# Side-chain swaps in a nanobody against ribonuclease P protein component 4

The starting design is a 121-residue nanobody (VHH) with no reliably predicted position on its target, ribonuclease P protein component 4 from Methanosphaera stadtmanae. All structures and binding changes described here are computed predictions, not experimental observations.

Target sequence: MSRRKRPNWINTIALERMQILFEQAEKEFSKHPERSDRYVKLTRNISTKYNIPLPNYWRGRFCKNCNKFLKPGSNLRVRLSNNTISRKCLECGDLKKVPYTKKN

Starting design: DVQLVESGGGLVQAGGSLRLSCAASGFTISDYPMYWGRQAPGKGREWVSFIGSKRDYTAYASSVKGRFTISRDNAKNTLYLQMNNLKPEDTALYYCAKVSFDEDIFIKESWGQGTQVTVSS

A model of the two together, with the target as the first chain:
Amino acid sequence: MSRRKRPNWINTIALERMQILFEQAEKEFSKHPERSDRYVKLTRNISTKYNIPLPNYWRGRFCKNCNKFLKPGSNLRVRLSNNTISRKCLECGDLKKVPYTKKN
Amino acid sequence: DVQLVESGGGLVQAGGSLRLSCAASGFTISDYPMYWGRQAPGKGREWVSFIGSKRDYTAYASSVKGRFTISRDNAKNTLYLQMNNLKPEDTALYYCAKVSFDEDIFIKESWGQGTQVTVSS
Repeated sequence: MSRRKRPNWINTIALERMQILFEQAEKEFSKHPERSDRYVKLTRNISTKYNIPLPNYWRGRFCKNCNKFLKPGSNLRVRLSNNTISRKCLECGDLKKVPYTKKN
Repeated sequence: DVQLVESGGGLVQAGGSLRLSCAASGFTISDYPMYWGRQAPGKGREWVSFIGSKRDYTAYASSVKGRFTISRDNAKNTLYLQMNNLKPEDTALYYCAKVSFDEDIFIKESWGQGTQVTVSS
């Protein structure tokens, strides 16, 4: 039976678009953070529409609770505490704790 | 207005070569992913070759890999398909396409009218 199959390059163009959106989100954040937030929304929508996992450079760069773009040292607070990394979104207060495995 | 005009098709003997051109206007070709597709008589459209926008990423359908080369000349705003060692099964209407995202999440394609390639035995 015929199986629905999209060209492999569809994934490549989606990944290129996500990279462009990330670069714009970083570029616009200081003066126009609302544009950066829109680029987060667009990126997540592309990921869902085409079933493509977000690239590693996007990970931790938006709040899953309020969907805003996050910049460490600005609206994202990161703390190390006893084998745990805590990450707090300063826009909505969402707090995530993840295990930390120190490499040395 | 976005326009894509293909040229360079024609009749060629098997084993021969052709170079297709796709002249673009209304946009800058280096800003968008682009591809060549083809449609043989009585068949659906199939993609042939792809070139990415930000990197020198290229891809080819297995049926043409090693024989066809996609490239672009940004100064002329023109996309090319070099076709070598042509076979009768390469006979088709060849068209270029610009790829973009409609409403920022839907892949949208803009097509040229095509140029006919006919390969005789």

Residues are numbered sequentially along each chain, not by an antibody scheme. Each trial applies one or more swaps to the baseline, the best design so far, and is compared with it. The swaps lie in the binder's three recognition loops, CDR1, CDR2 and CDR3.

## 1. Lys54→Leu/Phe101→Asp

Lys54→Leu/Phe101→Asp leaves predicted binding as poor as before. CDR2 loses a positive charge, while CDR3 trades an aromatic ring for a negative one. Neither design settles convincingly on the target, so there are no contacts to compare, and the start remains the baseline.

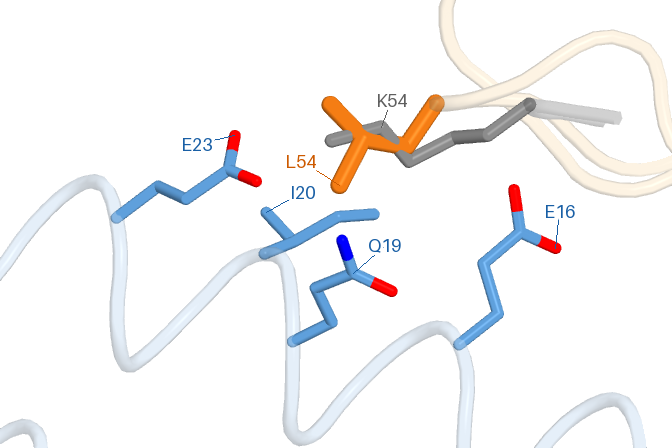
Lys54→Leu near target Glu16, Gln19, Ile20 and Glu23, with the old side chain gray, the new one orange and target residues blue. Each close-up shows one of several predicted models, with close polar atoms joined by dashes; only those that persist from model to model count as bonds in the text.

## 2. Ser53→Trp/Phe106→Leu

Ser53→Trp/Phe106→Leu brings no predicted change and is not kept. A large ring replaces a small hydroxyl side chain in CDR2, and a hydrophobic residue in CDR3 shrinks, but the binder's placement stays uncertain.

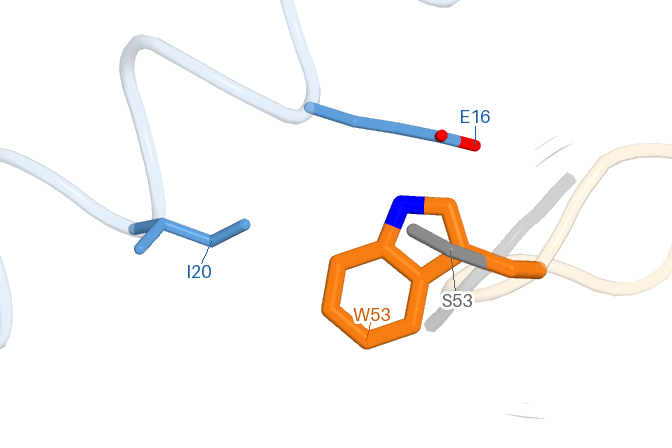
Ser53→Trp beside target Glu16 and Ile20.

## 3. Phe50→Ser/Lys54→His

With Phe50→Ser/Lys54→His, the prediction is equally poor and the baseline stands. CDR2 gives up hydrophobic surface at one position and most of its charge at the other, without acquiring a dependable interface.

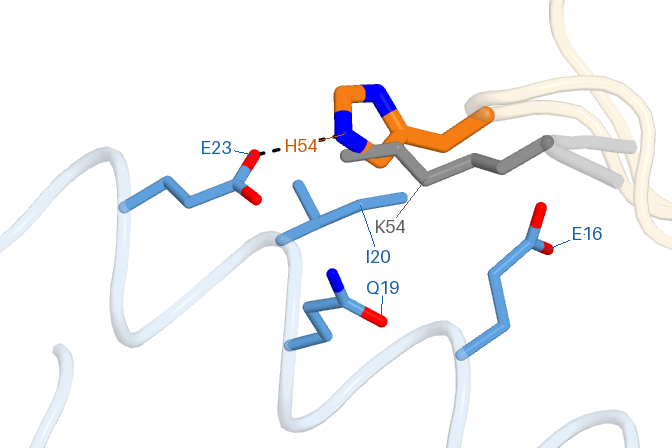
Lys54→His with target Glu16, Gln19, Ile20 and Glu23.

## 4. Pro33→Ile

Pro33→Ile yields neither a predicted gain nor a loss, and proline stays. Isoleucine lifts the ring's constraint on the CDR1 backbone and offers a branched hydrophobic group, yet where the binder sits remains unresolved.

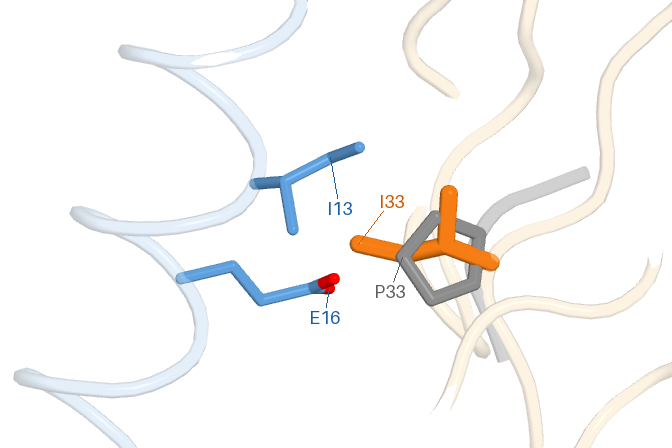
Pro33→Ile near target Ile13 and Glu16.

## 5. Lys54→Arg

Predicted binding is about the same after Lys54→Arg, which is set aside. This conservative CDR2 swap keeps the positive charge and spreads it over a guanidinium group. No trustworthy contacts emerge for either residue.

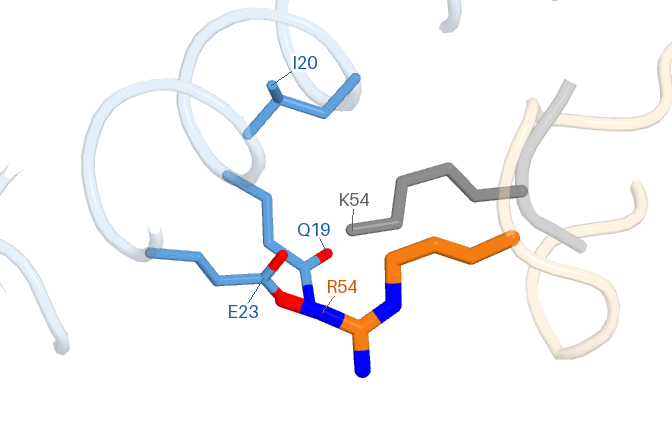
Lys54→Arg alongside target Gln19, Ile20 and Glu23.

## 6. Gly52→Tyr

Gly52→Tyr gives a predicted gain and enters the baseline. The binder now has a credible position, in which Tyr52 of CDR2 lies against target Glu16 and forms a hydrogen bond with it. Tyrosine supplies both a packing surface and a hydroxyl group where glycine has no side chain, which may help this design settle on the target's helix.

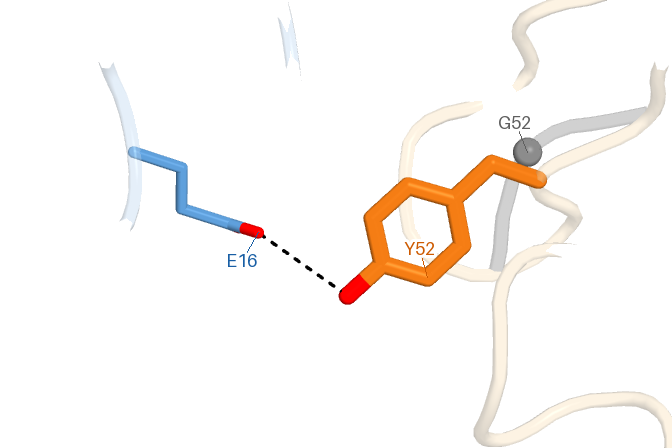
Gly52→Tyr at target Glu16, with the old binder superimposed on the new pose.

## 7. Phe50→Gly/Arg55→Gln

Phe50→Gly/Arg55→Gln is probably a predicted loss and is not carried forward. In the baseline's CDR2, Phe50 rests against target Trp9 and Arg55 forms a salt bridge with target Glu16. Without the ring and the charge, the binder can no longer be placed reliably. Either contact could matter, and the paired swaps do not separate them.

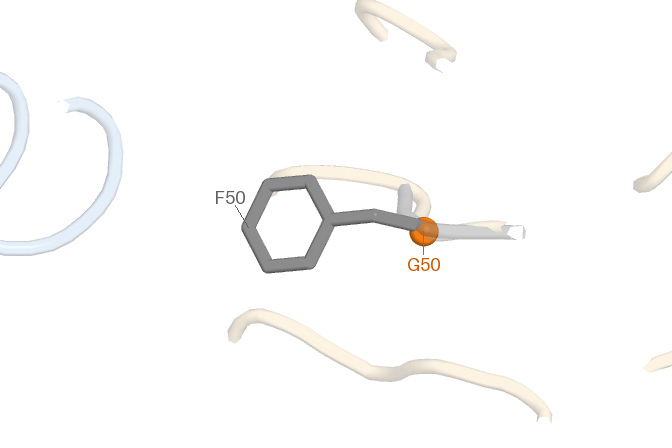
Phe50→Gly, with the old binder overlaid on the new pose and no target residue near enough to draw.

## 8. Phe106→Gln/Ile107→Leu

A predicted loss is likely for Phe106→Gln/Ile107→Leu, so the baseline holds. In CDR3, Phe106 lies against target Asn45, Ile46, Lys49 and Tyr50. Its neighbor Ile107 meets target Ile10, Ile13 and Tyr50, with a backbone hydrogen bond to the last. After the swaps, the whole placement becomes doubtful. Added polarity at 106, altered branching at 107, or both may be responsible.

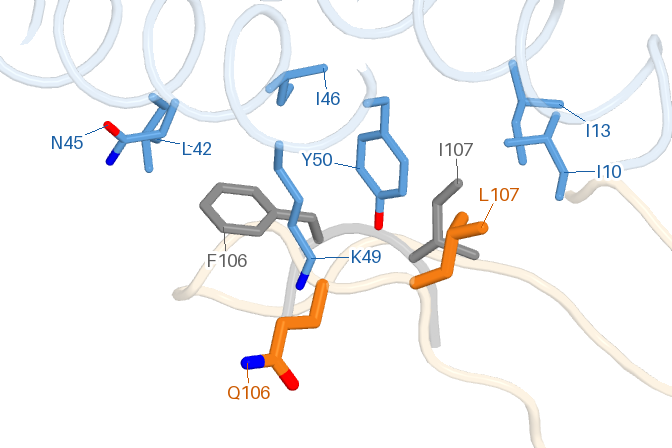
Phe106→Gln/Ile107→Leu among target Ile10, Ile13, Asn45, Ile46, Lys49 and Tyr50.

## 9. Ile105→Gly/Phe106→Leu

Ile105→Gly/Phe106→Leu produces a large predicted gain, and both CDR3 swaps join the baseline. Ile105's backbone hydrogen bond to target Lys49 disappears, and Gly105 only grazes target Leu42 and Ile46. Leu106 retains contact with target Asn45 and Lys49 but gives up Ile46 and Tyr50.

The new interactions lie just along the loop, where binder Glu103 and Asp104 make backbone hydrogen bonds to target Arg38 and Asn45, respectively. A less bulky, more flexible loop plausibly fits its backbone better against this helix.

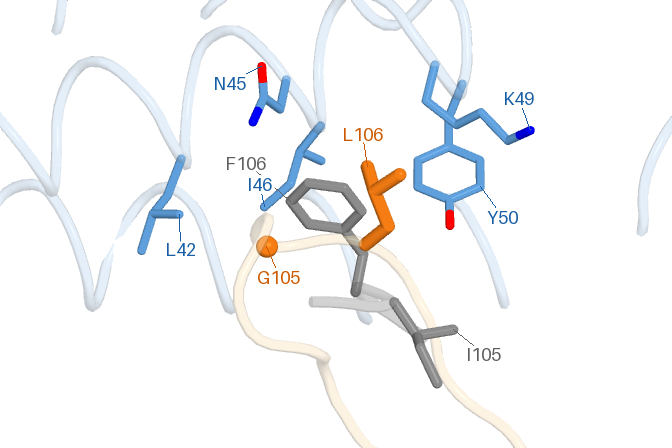
Ile105→Gly/Phe106→Leu with target Leu42, Asn45, Ile46, Lys49 and Tyr50.

## 10. Tyr35→Met

Tyr35→Met leads to a predicted loss and is dropped. Both versions of this CDR1 residue touch target Trp9, but with methionine the binder shifts. Framework Trp47 leaves target Pro7, and binder Tyr52 exchanges its hold on target Glu16 for packing against Trp9, Thr12 and Ile13. The rigid ring may set the binder's orientation in a way a flexible chain cannot.

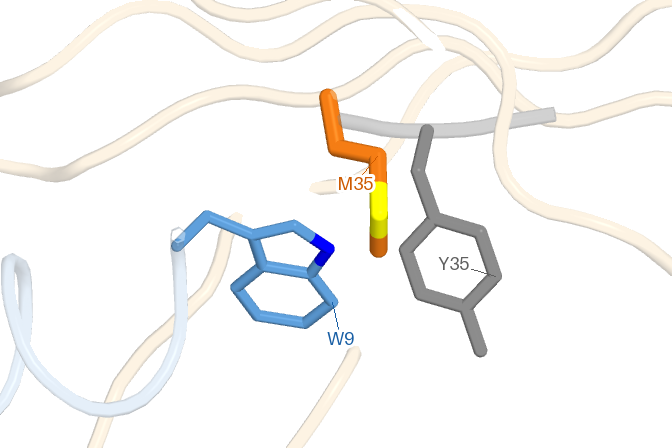
Tyr35→Met next to target Trp9.

## 11. Leu106→Phe

Leu106→Phe leaves predicted binding essentially level, so leucine stays. Either side chain lies against target Asn45 and Lys49, although binder Tyr57 loses contact with target Trp9. Because this swap reverses half of trial 9 at no evident cost, that gain can be attributed to Ile105→Gly.

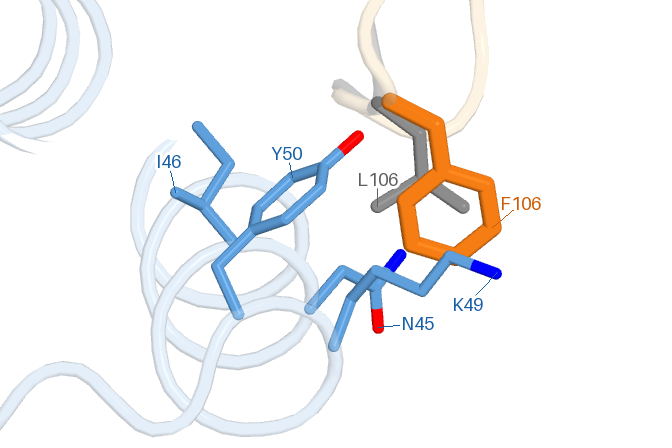
Leu106→Phe beside target Asn45, Ile46, Lys49 and Tyr50.

## 12. Gly105→Phe

A large predicted loss follows Gly105→Phe, and glycine is retained. The ring reaches target Arg17, Leu21, Leu42 and Ile46, and new contacts elsewhere include a salt bridge from binder Glu46 to target Arg4. However, both backbone hydrogen bonds from trial 9 vanish, as does the packing of binder Leu106 against target Asn45. Bulk here appears to displace the loop, at a cost the added contacts do not repay.

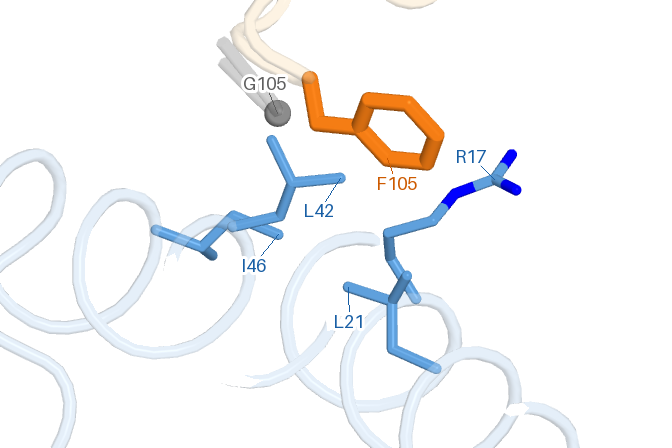
Gly105→Phe among target Arg17, Leu21, Leu42 and Ile46.

## 13. Ile107→Arg

Ile107→Arg causes a large predicted loss and is discarded. The CDR3 isoleucine occupies a hydrophobic patch formed by target Ile10, Ile13 and Tyr50, whereas the arginine variant has no dependable placement. A long, charged side chain is presumably ill suited to a patch that offers little to replace its surrounding water.

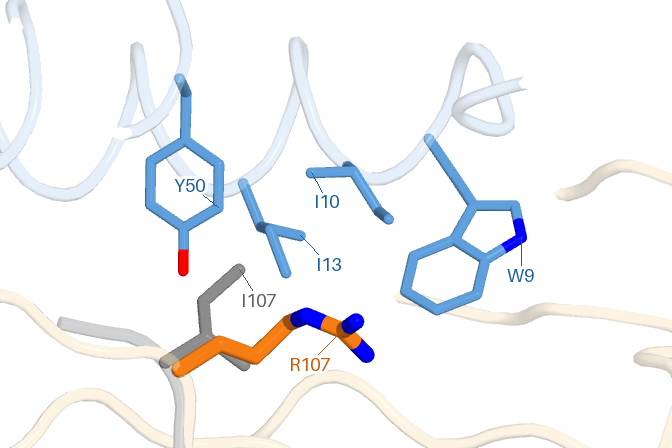
Ile107→Arg with target Trp9, Ile10, Ile13 and Tyr50.

## 14. Gly105→Ser

Gly105→Ser probably amounts to a predicted loss, leaving the baseline as it is. Serine hydrogen-bonds to target Arg17 and packs more fully against target Leu42 and Ile46. Binder Tyr57 moves from target Trp9 to Thr12, and binder Asp104 gains a salt bridge to target Arg38 but loses its backbone bond to Asn45. Phenylalanine costs the same bond, suggesting that even a small side chain disturbs the loop.

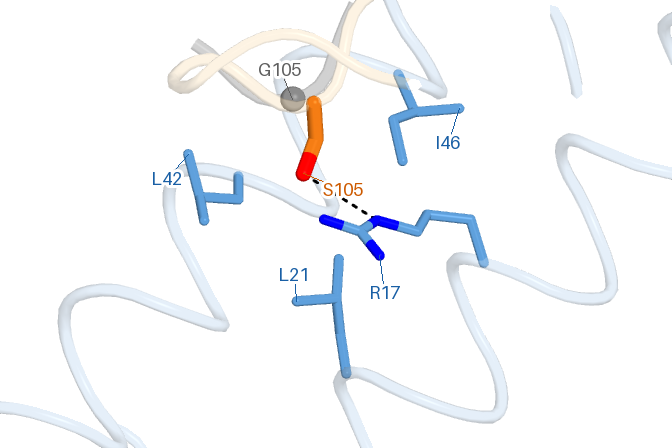
Gly105→Ser near target Arg17, Leu21, Leu42 and Ile46.

## 15. Tyr52→Gly/Leu106→Phe

Tyr52→Gly/Leu106→Phe makes little predicted difference and is not adopted. Position 106 keeps its partners, while position 52 loses its contacts with target Glu16. Binder Ser53 now hydrogen-bonds to that glutamate, and binder Tyr57 and Val99 pick up target Thr12 and Ile13, respectively, though Tyr57 leaves target Trp9. These adjustments may compensate: Tyr52, helpful in trial 6, seems dispensable once CDR3 carries Gly105.

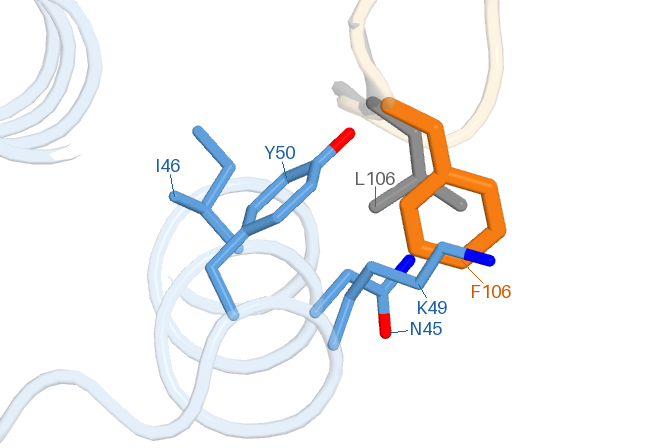
Leu106→Phe with target Asn45, Ile46, Lys49 and Tyr50.

## 16. Ser53→Asn

Ser53→Asn brings a predicted gain and becomes part of the baseline. Neither residue contacts the target consistently, so direct interactions do not explain the result. Elsewhere in CDR2, Tyr52 gains packing against target Ile13 and Tyr57 against target Thr12, which may reflect an indirect effect on loop shape.

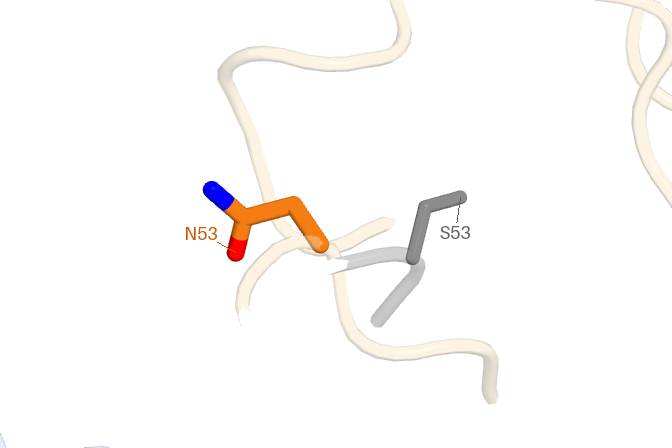
Ser53→Asn, with no target residue close enough to be shown.

## 17. Leu106→Phe

On the baseline carrying Asn53, Leu106→Phe is again predicted to be about neutral, and leucine remains. Both residues meet target Asn45 and Lys49. The ring finds no additional partner, so either hydrophobic side chain seems sufficient.

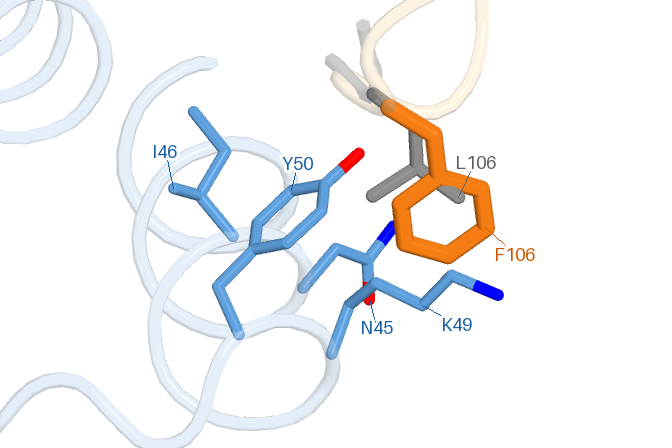
Leu106→Phe alongside target Asn45, Ile46, Lys49 and Tyr50.

## 18. Tyr52→Asp/Gly105→Pro

Tyr52→Asp/Gly105→Pro incurs a large predicted loss and is rejected. Where Tyr52 touches target Ile13 and hydrogen-bonds to target Glu16, aspartate puts a negative charge near that glutamate. Pro105 makes no lasting contact. Binder Asp104 loses its backbone bond to target Asn45 and binder Ile107 leaves target Ile13, although binder Phe101 and Glu103 gain contacts. Charge repulsion and a stiffened CDR3 are both plausible causes, and neither is isolated.

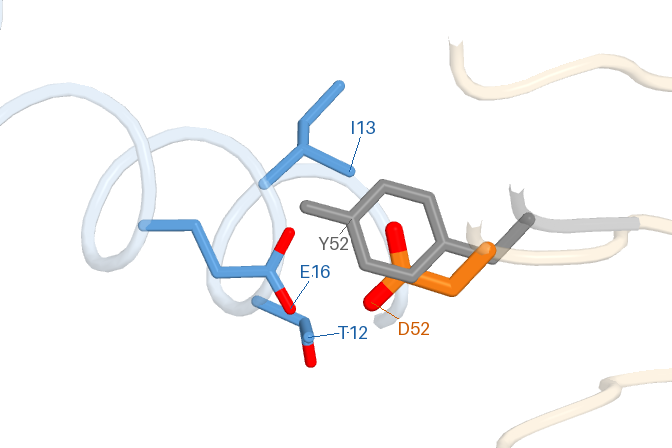
Tyr52→Asp near target Thr12, Ile13 and Glu16.

## 19. Ile107→Tyr

For Ile107→Tyr the predicted loss is large, and isoleucine stays. Tyrosine preserves the contacts with target Ile10, Ile13 and Tyr50, adds target Ala14, and hydrogen-bonds to the target backbone at Ile10 and Ala14. Meanwhile, binder Val99 loses target Trp9 and binder Phe101 loses target Ile13. The larger ring may make its contacts at the expense of the rest of CDR3.

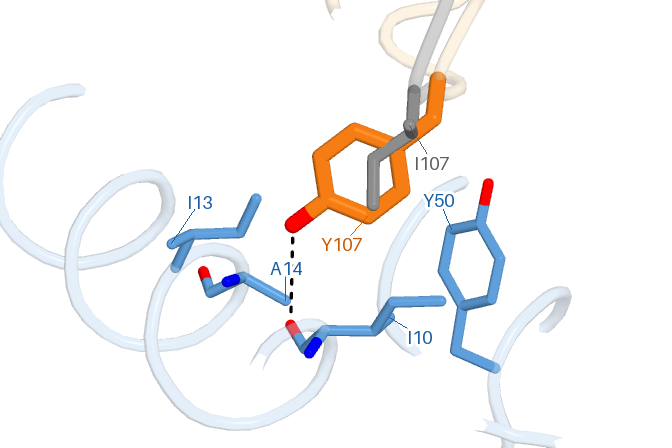
Ile107→Tyr among target Ile10, Ile13, Ala14 and Tyr50.

## The resulting design

The best design is that of trial 16, which differs from the start by Gly52→Tyr/Ser53→Asn/Ile105→Gly/Phe106→Leu. It shows a large predicted gain over the start, and its interface is modelled with moderate confidence.

Final design: DVQLVESGGGLVQAGGSLRLSCAASGFTISDYPMYWGRQAPGKGREWVSFIYNKRDYTAYASSVKGRFTISRDNAKNTLYLQMNNLKPEDTALYYCAKVSFDEDGLIKESWGQGTQVTVSS

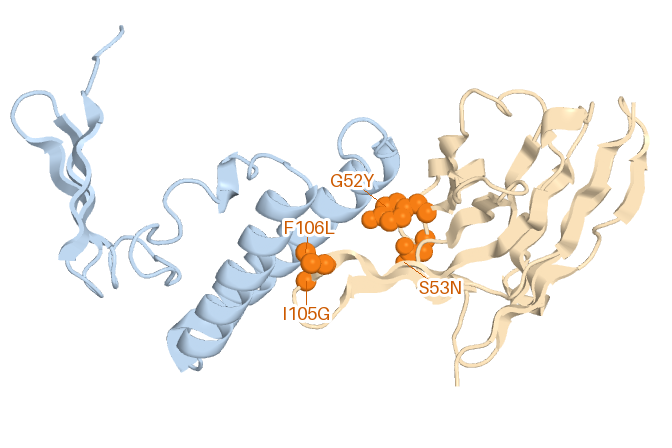
The whole final complex, with the target pale blue, the binder pale orange and side chains that differ from the start as orange spheres.

## What this target wants from a binder

The predictions favor hydrophobic coverage of the target helix bearing Trp9, Ile10 and Ile13. Binder Tyr35, Trp47, Phe50, Tyr57 and Val99 gather around target Trp9, while binder Pro33, Phe50, Tyr52, Phe101 and Ile107 cover target Ile13. Tyrosine is preferred to methionine at binder position 35. Position 107, which also reaches target Tyr50, favors compact, hydrophobic isoleucine, with large predicted losses for arginine and tyrosine.

At target Glu16, the favored designs offer a salt bridge from binder Arg55 and a hydrogen bond from CDR2. Tyr52 provides that bond in the final design, although Ser53 can stand in when Gly105 is present. An acid at position 52 is suspect, but is tested only alongside another swap. Asparagine is preferred to serine at 53, apparently for indirect reasons.

Along the target helix bearing Arg38 and Asn45, the predictions favor backbone hydrogen bonds from binder Glu103 and Asp104, with glycine at 105 and either leucine or phenylalanine at 106. They argue against bulk at 105, and probably against serine too. At both 105 and 107, a residue that makes more contacts of its own can lower predicted binding, so a swap is best judged by how the whole loop sits afterward.